# Reading an antibody interface with a Bacillales methyltransferase

The starting design is an antibody Fv, made of the variable domains of a heavy chain (HC) and a light chain (LC). Its target is a methyltransferase from Bacillales, possibly a single domain of that protein.

Target sequence: MARKISLYVDVPAVGQTLNFLVPGSMKVGNIIDLIVKIIHEEFHGIQAKKRGLMLVDTKNKVILNKNFNCLELDIHDGSNLMLM

Starting design: VH: EVQLQESGPSLVKPSQTLSLTCSVTGDSISVDMLSWIRKFPGNKLEYMGYILDDDSTNYHPSLKSRISITRDTSKNQYYLQLNSVTTEDTATYYCASNGGSVWGAGTTVTVSS VL: DIVLTQSPATLSVTPGDSVSLSCRASQSVEGYLHWYQQKSHESPRLLIKYASNLESGIPSRFSGSGSGTDFTLSINSVETEDFGMYFCQQRYQYPFTFGGGTKLEIK

In silico complex, binder last:
């Protein structure tokens, strides 16, 4: 059974840091889609951009490749990310 | 801490299957991704592939038809199987965890008649 | 496949010298370049990930820089335990590939 990892994602568009529990094998592109869906559902009246969004690892200063999963990118429990 | 140790035969004949084991000791729960890498004579390194904690795998395209990476979580062991070997598969084989943070000591395999 | 070209192939230095090792990629790997050290009769050791992020336990005399296609590993004041092989690796695109290595040796 695959473990889930806890991610902290700073989302400037809504002025909040959100916490997500995702499988390590989940691709970054799908994580972005999940965040956009949650923003749409939780923050009515705020339109998150659907295209051009990037997930950034702020400690390592790298834009995360949408086609890679968290484990390939060495992302662990408590990683600090930013959606921009 | 995590320790990795490769084991298996040091000599394999051409056309046979090379089978290696990577044994994990210490904090084995922290291993989410296990990779196999080999080093050829002449110091050339090749990333062979990985297995994740959901058993999904990814293999080097040139090896895809003859490689298998598997695991047994009850034994904390990972396995490399390489079919139909030739002398060009002579190398030192390593397992490595989580993006290369920990490597095994390596095991040298010679493919020869 | 992305080809990584390391230069020089061999670098002969005296302990105390400062050195730079080059890794050039055949196409952009953005920041997805990692550095390993391998001493004689040892397994590789991860030094730097994502071009510039020093791994825990690695001495601060090691540093990395670059992005895109041109990357440098620097060692400030080489120590006797630093002699060995240095490899770069890209994890930007499958298959992940390594450079041919630079041998750092005493002279």

Residues are numbered sequentially along each chain, without a standard antibody scheme. All structures and outcomes here are computed, and none has been checked by experiment.

The HC meets the target's N-terminal residues A2 and R3, its loop residue S25, and the helical residues L71 and E72. The LC lies along the target from N60 to N65, including the strand at V62 and I63, and also reaches F68, E72, L73 and D74. Each step is compared with the template, the best design so far, which at first is the starting design.

## The target's helix and its surroundings

Q: What happens with M to L at HC position 33, together with G to D at HC position 100?

A: Predicted affinity is essentially unchanged. In CDR-H1, leucine packs against the target's L71 and E72 just as methionine does, as suits an exchange between similar nonpolar side chains. Position 100, in CDR-H3, has no lasting contact with the target as either glycine or aspartate. The template stays as it is.

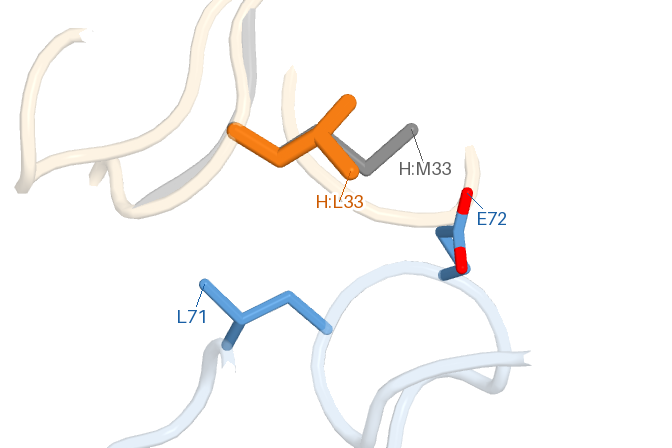
M to L at HC position 33 beside the target's L71 and E72, with the old side chain in gray, the new one in orange and target residues in blue. Throughout, dashed lines are the polar contacts of just the one model drawn; some don't hold up in repeat predictions, and the text doesn't count them.

Q: How does the design fare with Y to T at LC position 50 and Y to I at LC position 94?

A: Predicted affinity falls sharply. LC Y50, in CDR-L2, rests against the target's N60 and V62 and hydrogen-bonds to the backbone of L73, whereas threonine keeps only V62. In CDR-L3, isoleucine still meets the target's F68 but cannot make tyrosine's hydrogen bond to E72. HC M33 also loses its hold on L71 and E72. This step cannot divide the loss between the substitutions, and neither is kept.

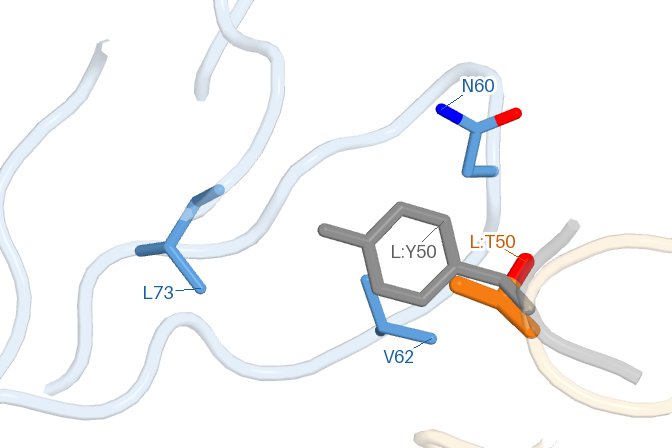
Y to T at LC position 50, with the target's N60, V62 and L73.

Q: What follows from S to P at HC position 28 and L to E at HC position 52?

A: The design ranks lower, and both are dropped. Position 28 makes no persistent target contact before or after. HC L52, in CDR-H2, lies against the target's S25 and L71. Glutamate keeps L71 and hydrogen-bonds to N69, but gives up S25 and brings a negative charge close to the target's E72. Repulsion is a plausible cause, although an effect of the proline cannot be excluded.

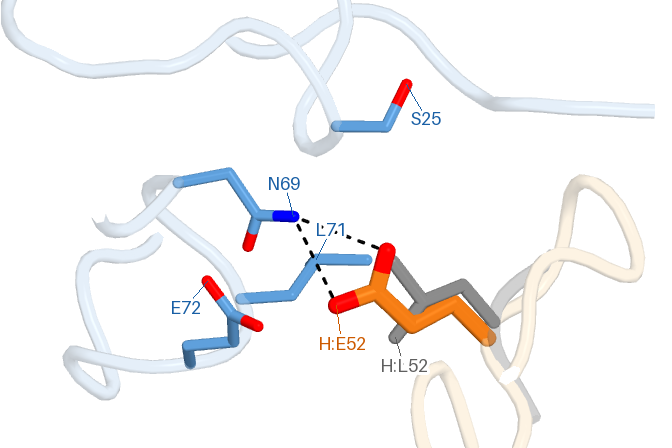
L to E at HC position 52, with the target's S25, N69, L71 and E72.

Q: What is the effect of Y to K at LC position 94?

A: The design ranks about level with the template, which is retained. Lysine's hydrocarbon stem lies on the target's F68 in place of the ring, and a salt bridge to E72 replaces the hydrogen bond. Elsewhere, LC Y32 stops packing against the target's N65. The new charge pair seems to be an even trade.

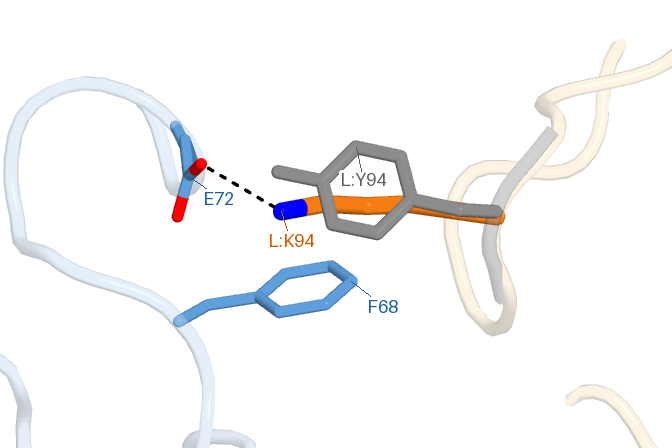
Y to K at LC position 94, with the target's F68 and E72.

Q: How does D to L at HC position 32 compare?

A: Predicted affinity rises, and this design becomes the template. The CDR-H1 aspartate forms a salt bridge with the target's R3 and touches L71. Leucine gives up the bridge and packs against both residues. A nonpolar side chain probably suits L71 and the aliphatic stem of R3 better, since an exposed salt bridge often repays little of the cost of shedding water.

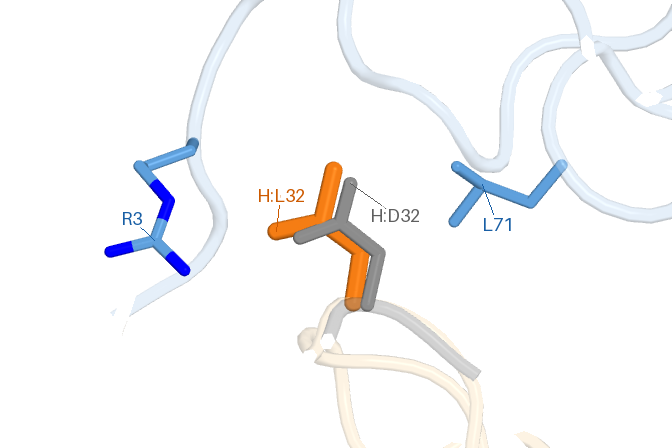
D to L at HC position 32, with the target's R3 and L71.

## Around the target's N60, R3 and F68

Q: What does Y to G at LC position 50 do?

A: The design is predicted to bind much worse and is set aside. Glycine has no side chain to cover the target's N60 and V62 or to reach the L73 backbone. The complex can no longer be modelled with confidence, so no new contacts can be described.

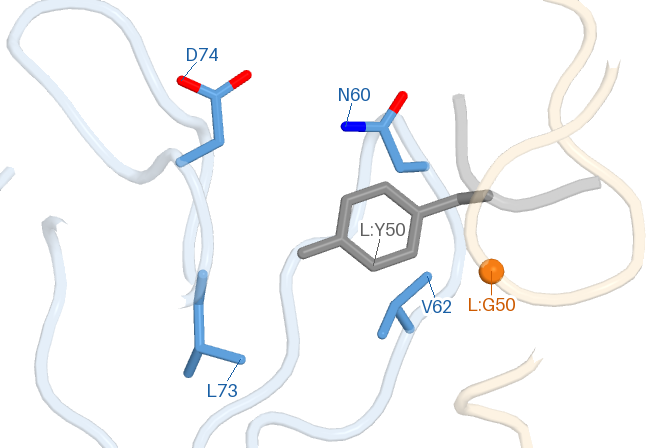
Y to G at LC position 50, with the target's N60, V62, L73 and D74.

Q: And Y to T at LC position 50, this time on its own?

A: Predicted affinity decreases steeply, so tyrosine stays. Threonine touches the target's N60 but loses V62 and the hydrogen bond to the L73 backbone. It has a hydroxyl, but apparently on too short a side chain. This substitution alone could therefore account for the large drop when it is paired with isoleucine at LC position 94.

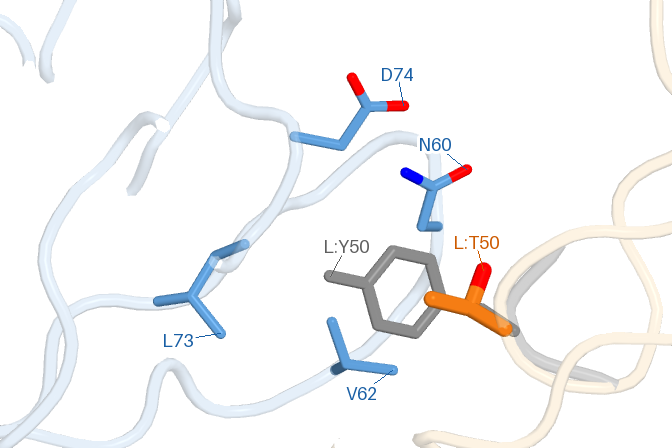
Y to T at LC position 50, with the target's N60, V62, L73 and D74.

Q: What comes of N to T at LC position 53?

A: The design ranks higher and is the new template. This CDR-L2 asparagine hydrogen-bonds to the target's N60 in the starting model, but only packs against it in the model carrying HC L32. Threonine makes a hydrogen bond to N60. Its compact, branched side chain may hold a polar group in place more steadily.

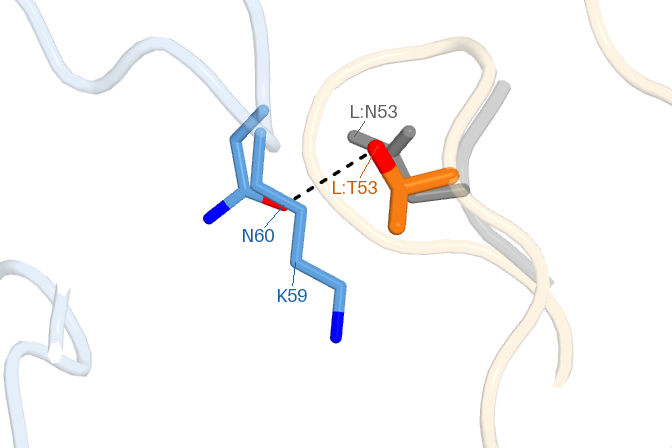
N to T at LC position 53, with the target's K59 and N60.

Q: What happens with I to S at HC position 29?

A: Predicted affinity hardly moves, and the template is unchanged. The CDR-H1 isoleucine only grazes the target's R3, while the serine version hydrogen-bonds to R3 through its backbone. Such a bond needs no particular side chain, which may be why the exchange matters so little.

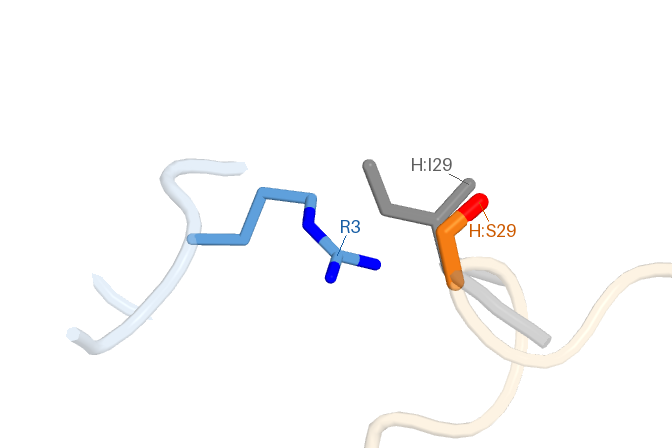
I to S at HC position 29, with the target's R3.

Q: How does the design respond to T to Y at LC position 53?

A: It is far inferior by the score, and threonine remains. Tyrosine loses the hydrogen bond to the target's N60, bonds to K59 instead, and packs against both. LC Y32 and Y94 also gain packing on the target's V62 and F68, respectively. These contacts do not explain so large a loss, though the ring may be too bulky for this spot.

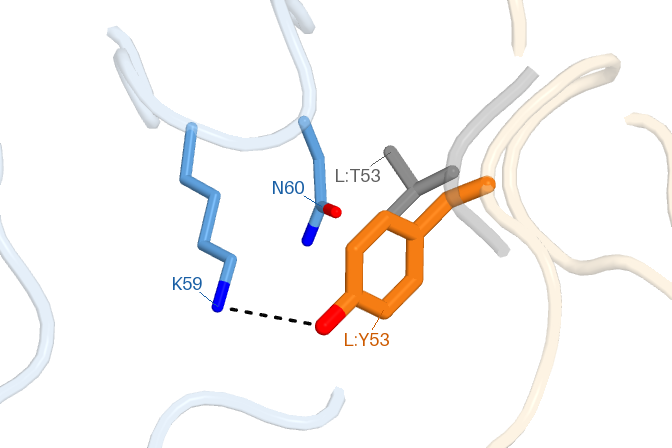
T to Y at LC position 53, with the target's K59 and N60.

Q: What about Q to S at LC position 93?

A: There is no real change in rank, and serine is not adopted. Both residues merely brush the target's F68, so this CDR-L3 side chain probably contributes little.

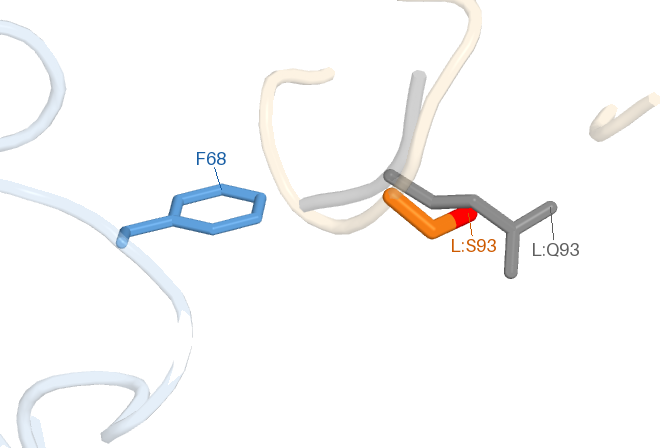
Q to S at LC position 93, with the target's F68.

## Along the target's helix, strand and adjoining loops

Q: What results from L to Y at HC position 52?

A: Predicted affinity falls a long way, so leucine is kept. Leucine fits against the target's S25 and L71, but with tyrosine no reliable binding arrangement emerges. The larger, rigid ring may not fit. Together with the less certain glutamate result, this suggests a preference for a medium-sized nonpolar residue.

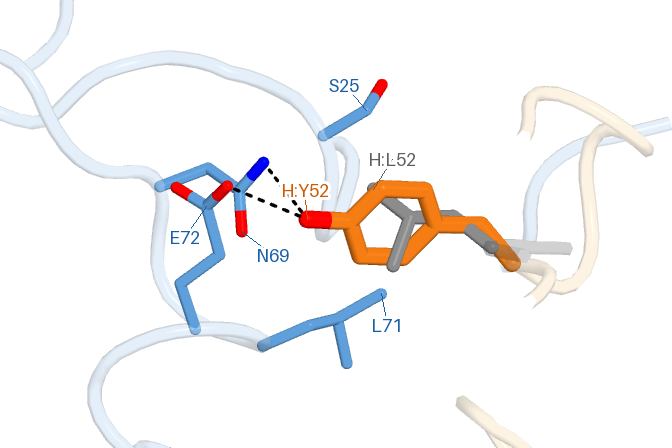
L to Y at HC position 52, with the target's S25, N69, L71 and E72.

Q: What is the effect of Y to S at LC position 32?

A: The design ranks much lower and is discarded. The CDR-L1 tyrosine hydrogen-bonds to the target's backbone at I63 and N65 and packs against L73. Serine keeps no stable contact at all. The ring likely serves both as a packing surface and as a spacer that carries the hydroxyl to the backbone.

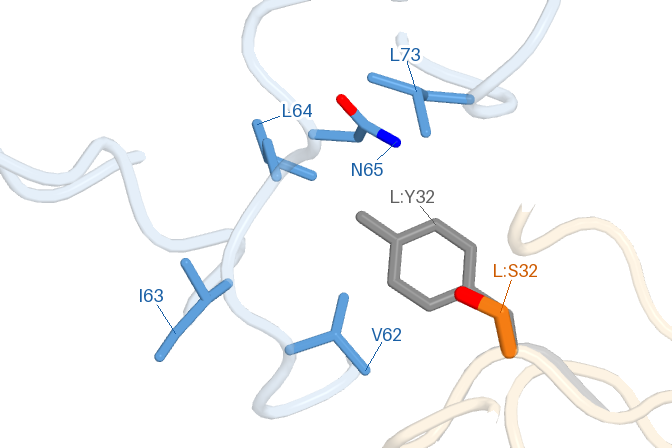
Y to S at LC position 32, with the target's V62, I63, L64, N65 and L73.

Q: How does Y to E at LC position 50 fare?

A: It is predicted to bind far worse, and the template stands. Tyrosine's contacts with the target's N60, V62 and L73 give way to a model too uncertain to interpret. A negative charge near the target's D74 may add a penalty. However, uncharged glycine and threonine also bring large losses, so the missing tyrosine is the likelier common cause.

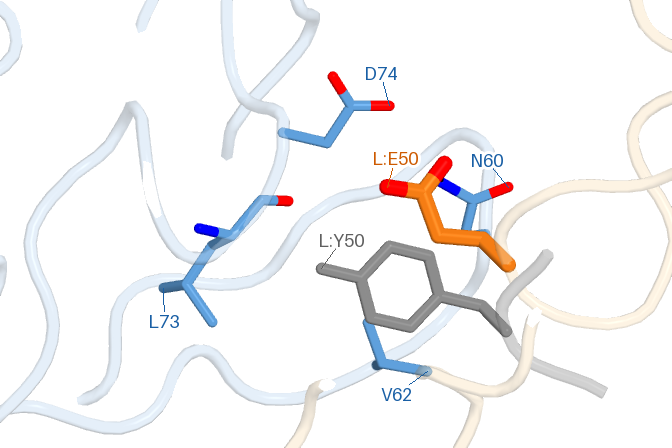
Y to E at LC position 50, with the target's N60, V62, L73 and D74.

Q: What follows from G to S at LC position 31?

A: Predicted affinity stays about the same, and glycine is retained. Either residue makes only glancing contact with the target's V62 from CDR-L1. Neighboring LC Y32 gains packing on V62, with no evident benefit.

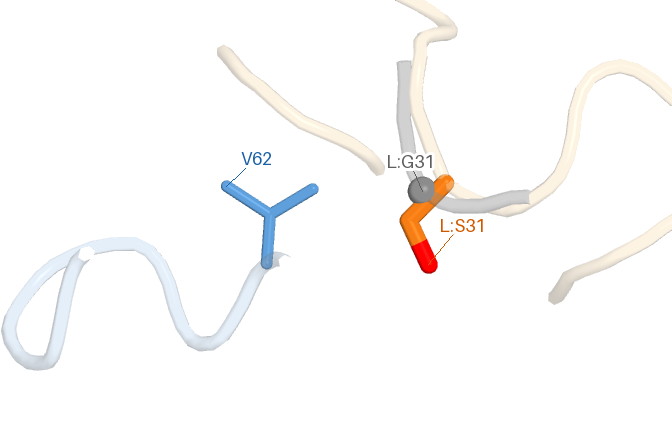
G to S at LC position 31, with the target's V62.

Q: What happens with Y to L at LC position 94, together with F to W at LC position 96?

A: Predicted affinity increases, and both substitutions enter the template. By this stage LC Y94 has no consistent target contact, whereas leucine packs against the target's F68. Tryptophan keeps phenylalanine's contact with F68 and extends to E72. LC Y32 and the backbone of LC Y92 gain contacts with the target's N65, while HC M33 loses L71 and HC L52 loses S25. Closer nonpolar packing around F68 may explain the gain, but neither substitution can be credited alone.

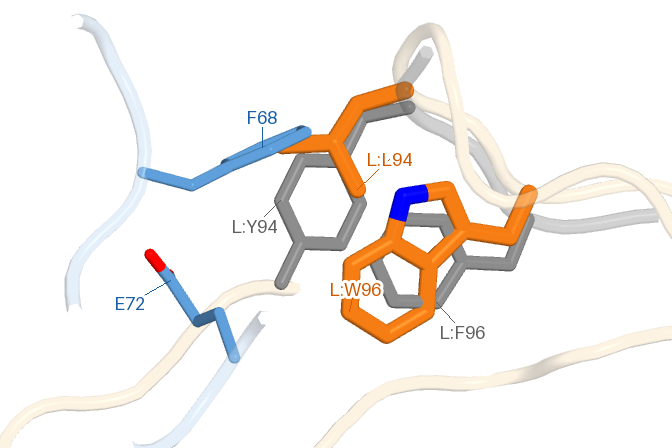
Y to L at LC position 94 and F to W at LC position 96, with the target's F68 and E72.

Q: What does L to F at LC position 94 do?

A: The design is inferior by the score, so leucine stays. Phenylalanine does not maintain leucine's contact with the target's F68. HC L32, HC D54 and LC Y32 also lose packing on the target's R3, A2 and N65, respectively. With LC W96 present, a rigid ring may fit less easily here than leucine does.

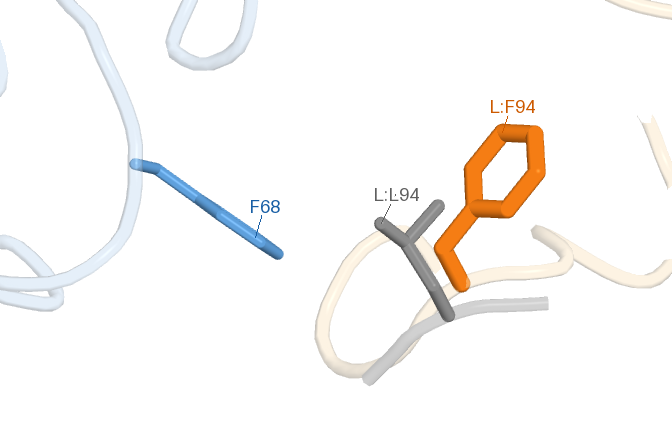
L to F at LC position 94, with the target's F68.

## The whole interface

The best design carries D to L at HC position 32 and, in the LC, N to T at position 53, Y to L at position 94 and F to W at position 96. It ranks far higher than the starting design, and its interface is predicted with confidence.

Final design: VH: EVQLQESGPSLVKPSQTLSLTCSVTGDSISVLMLSWIRKFPGNKLEYMGYILDDDSTNYHPSLKSRISITRDTSKNQYYLQLNSVTTEDTATYYCASNGGSVWGAGTTVTVSS VL: DIVLTQSPATLSVTPGDSVSLSCRASQSVEGYLHWYQQKSHESPRLLIKYASTLESGIPSRFSGSGSGTDFTLSINSVETEDFGMYFCQQRYQLPWTFGGGTKLEIK

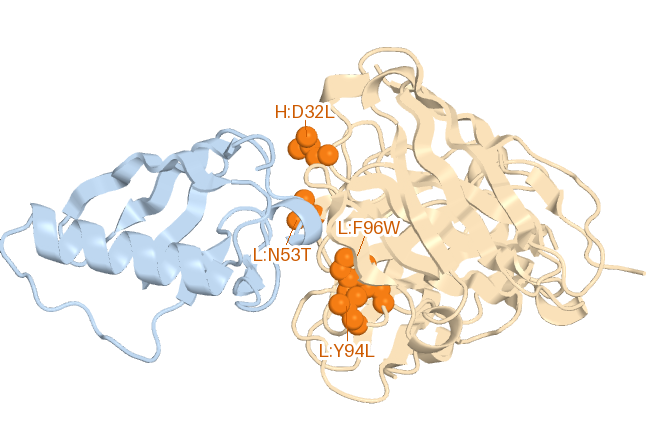
The whole final complex, with the target in pale blue, the binder in pale orange and the side chains that differ from the start as orange spheres.

The predictions favor tyrosines at LC positions 32 and 50, where they combine packing with hydrogen bonds to the target's backbone at I63, N65 and L73. Beside the target's N60, they favor a small polar threonine at LC position 53. Leucines at HC positions 32 and 52 suit the nonpolar surface of the target's L71, and LC L94 with W96 suits its F68.

Other polar contacts persist but are untested by substitution: HC Y50 with the target's E72, HC D54 with S25, and the framework residue LC K49 with D74. Peripheral sites such as HC position 29 and LC positions 31 and 93 accept serine with little predicted effect.

The predictions argue against replacing either key LC tyrosine with a smaller residue, placing tyrosine at HC position 52 or LC position 53, or using phenylalanine at LC position 94 alongside W96. More tentatively, they disfavor a negative charge near the target's E72. At the sites tried, they reward close fit more than salt bridges or added bulk.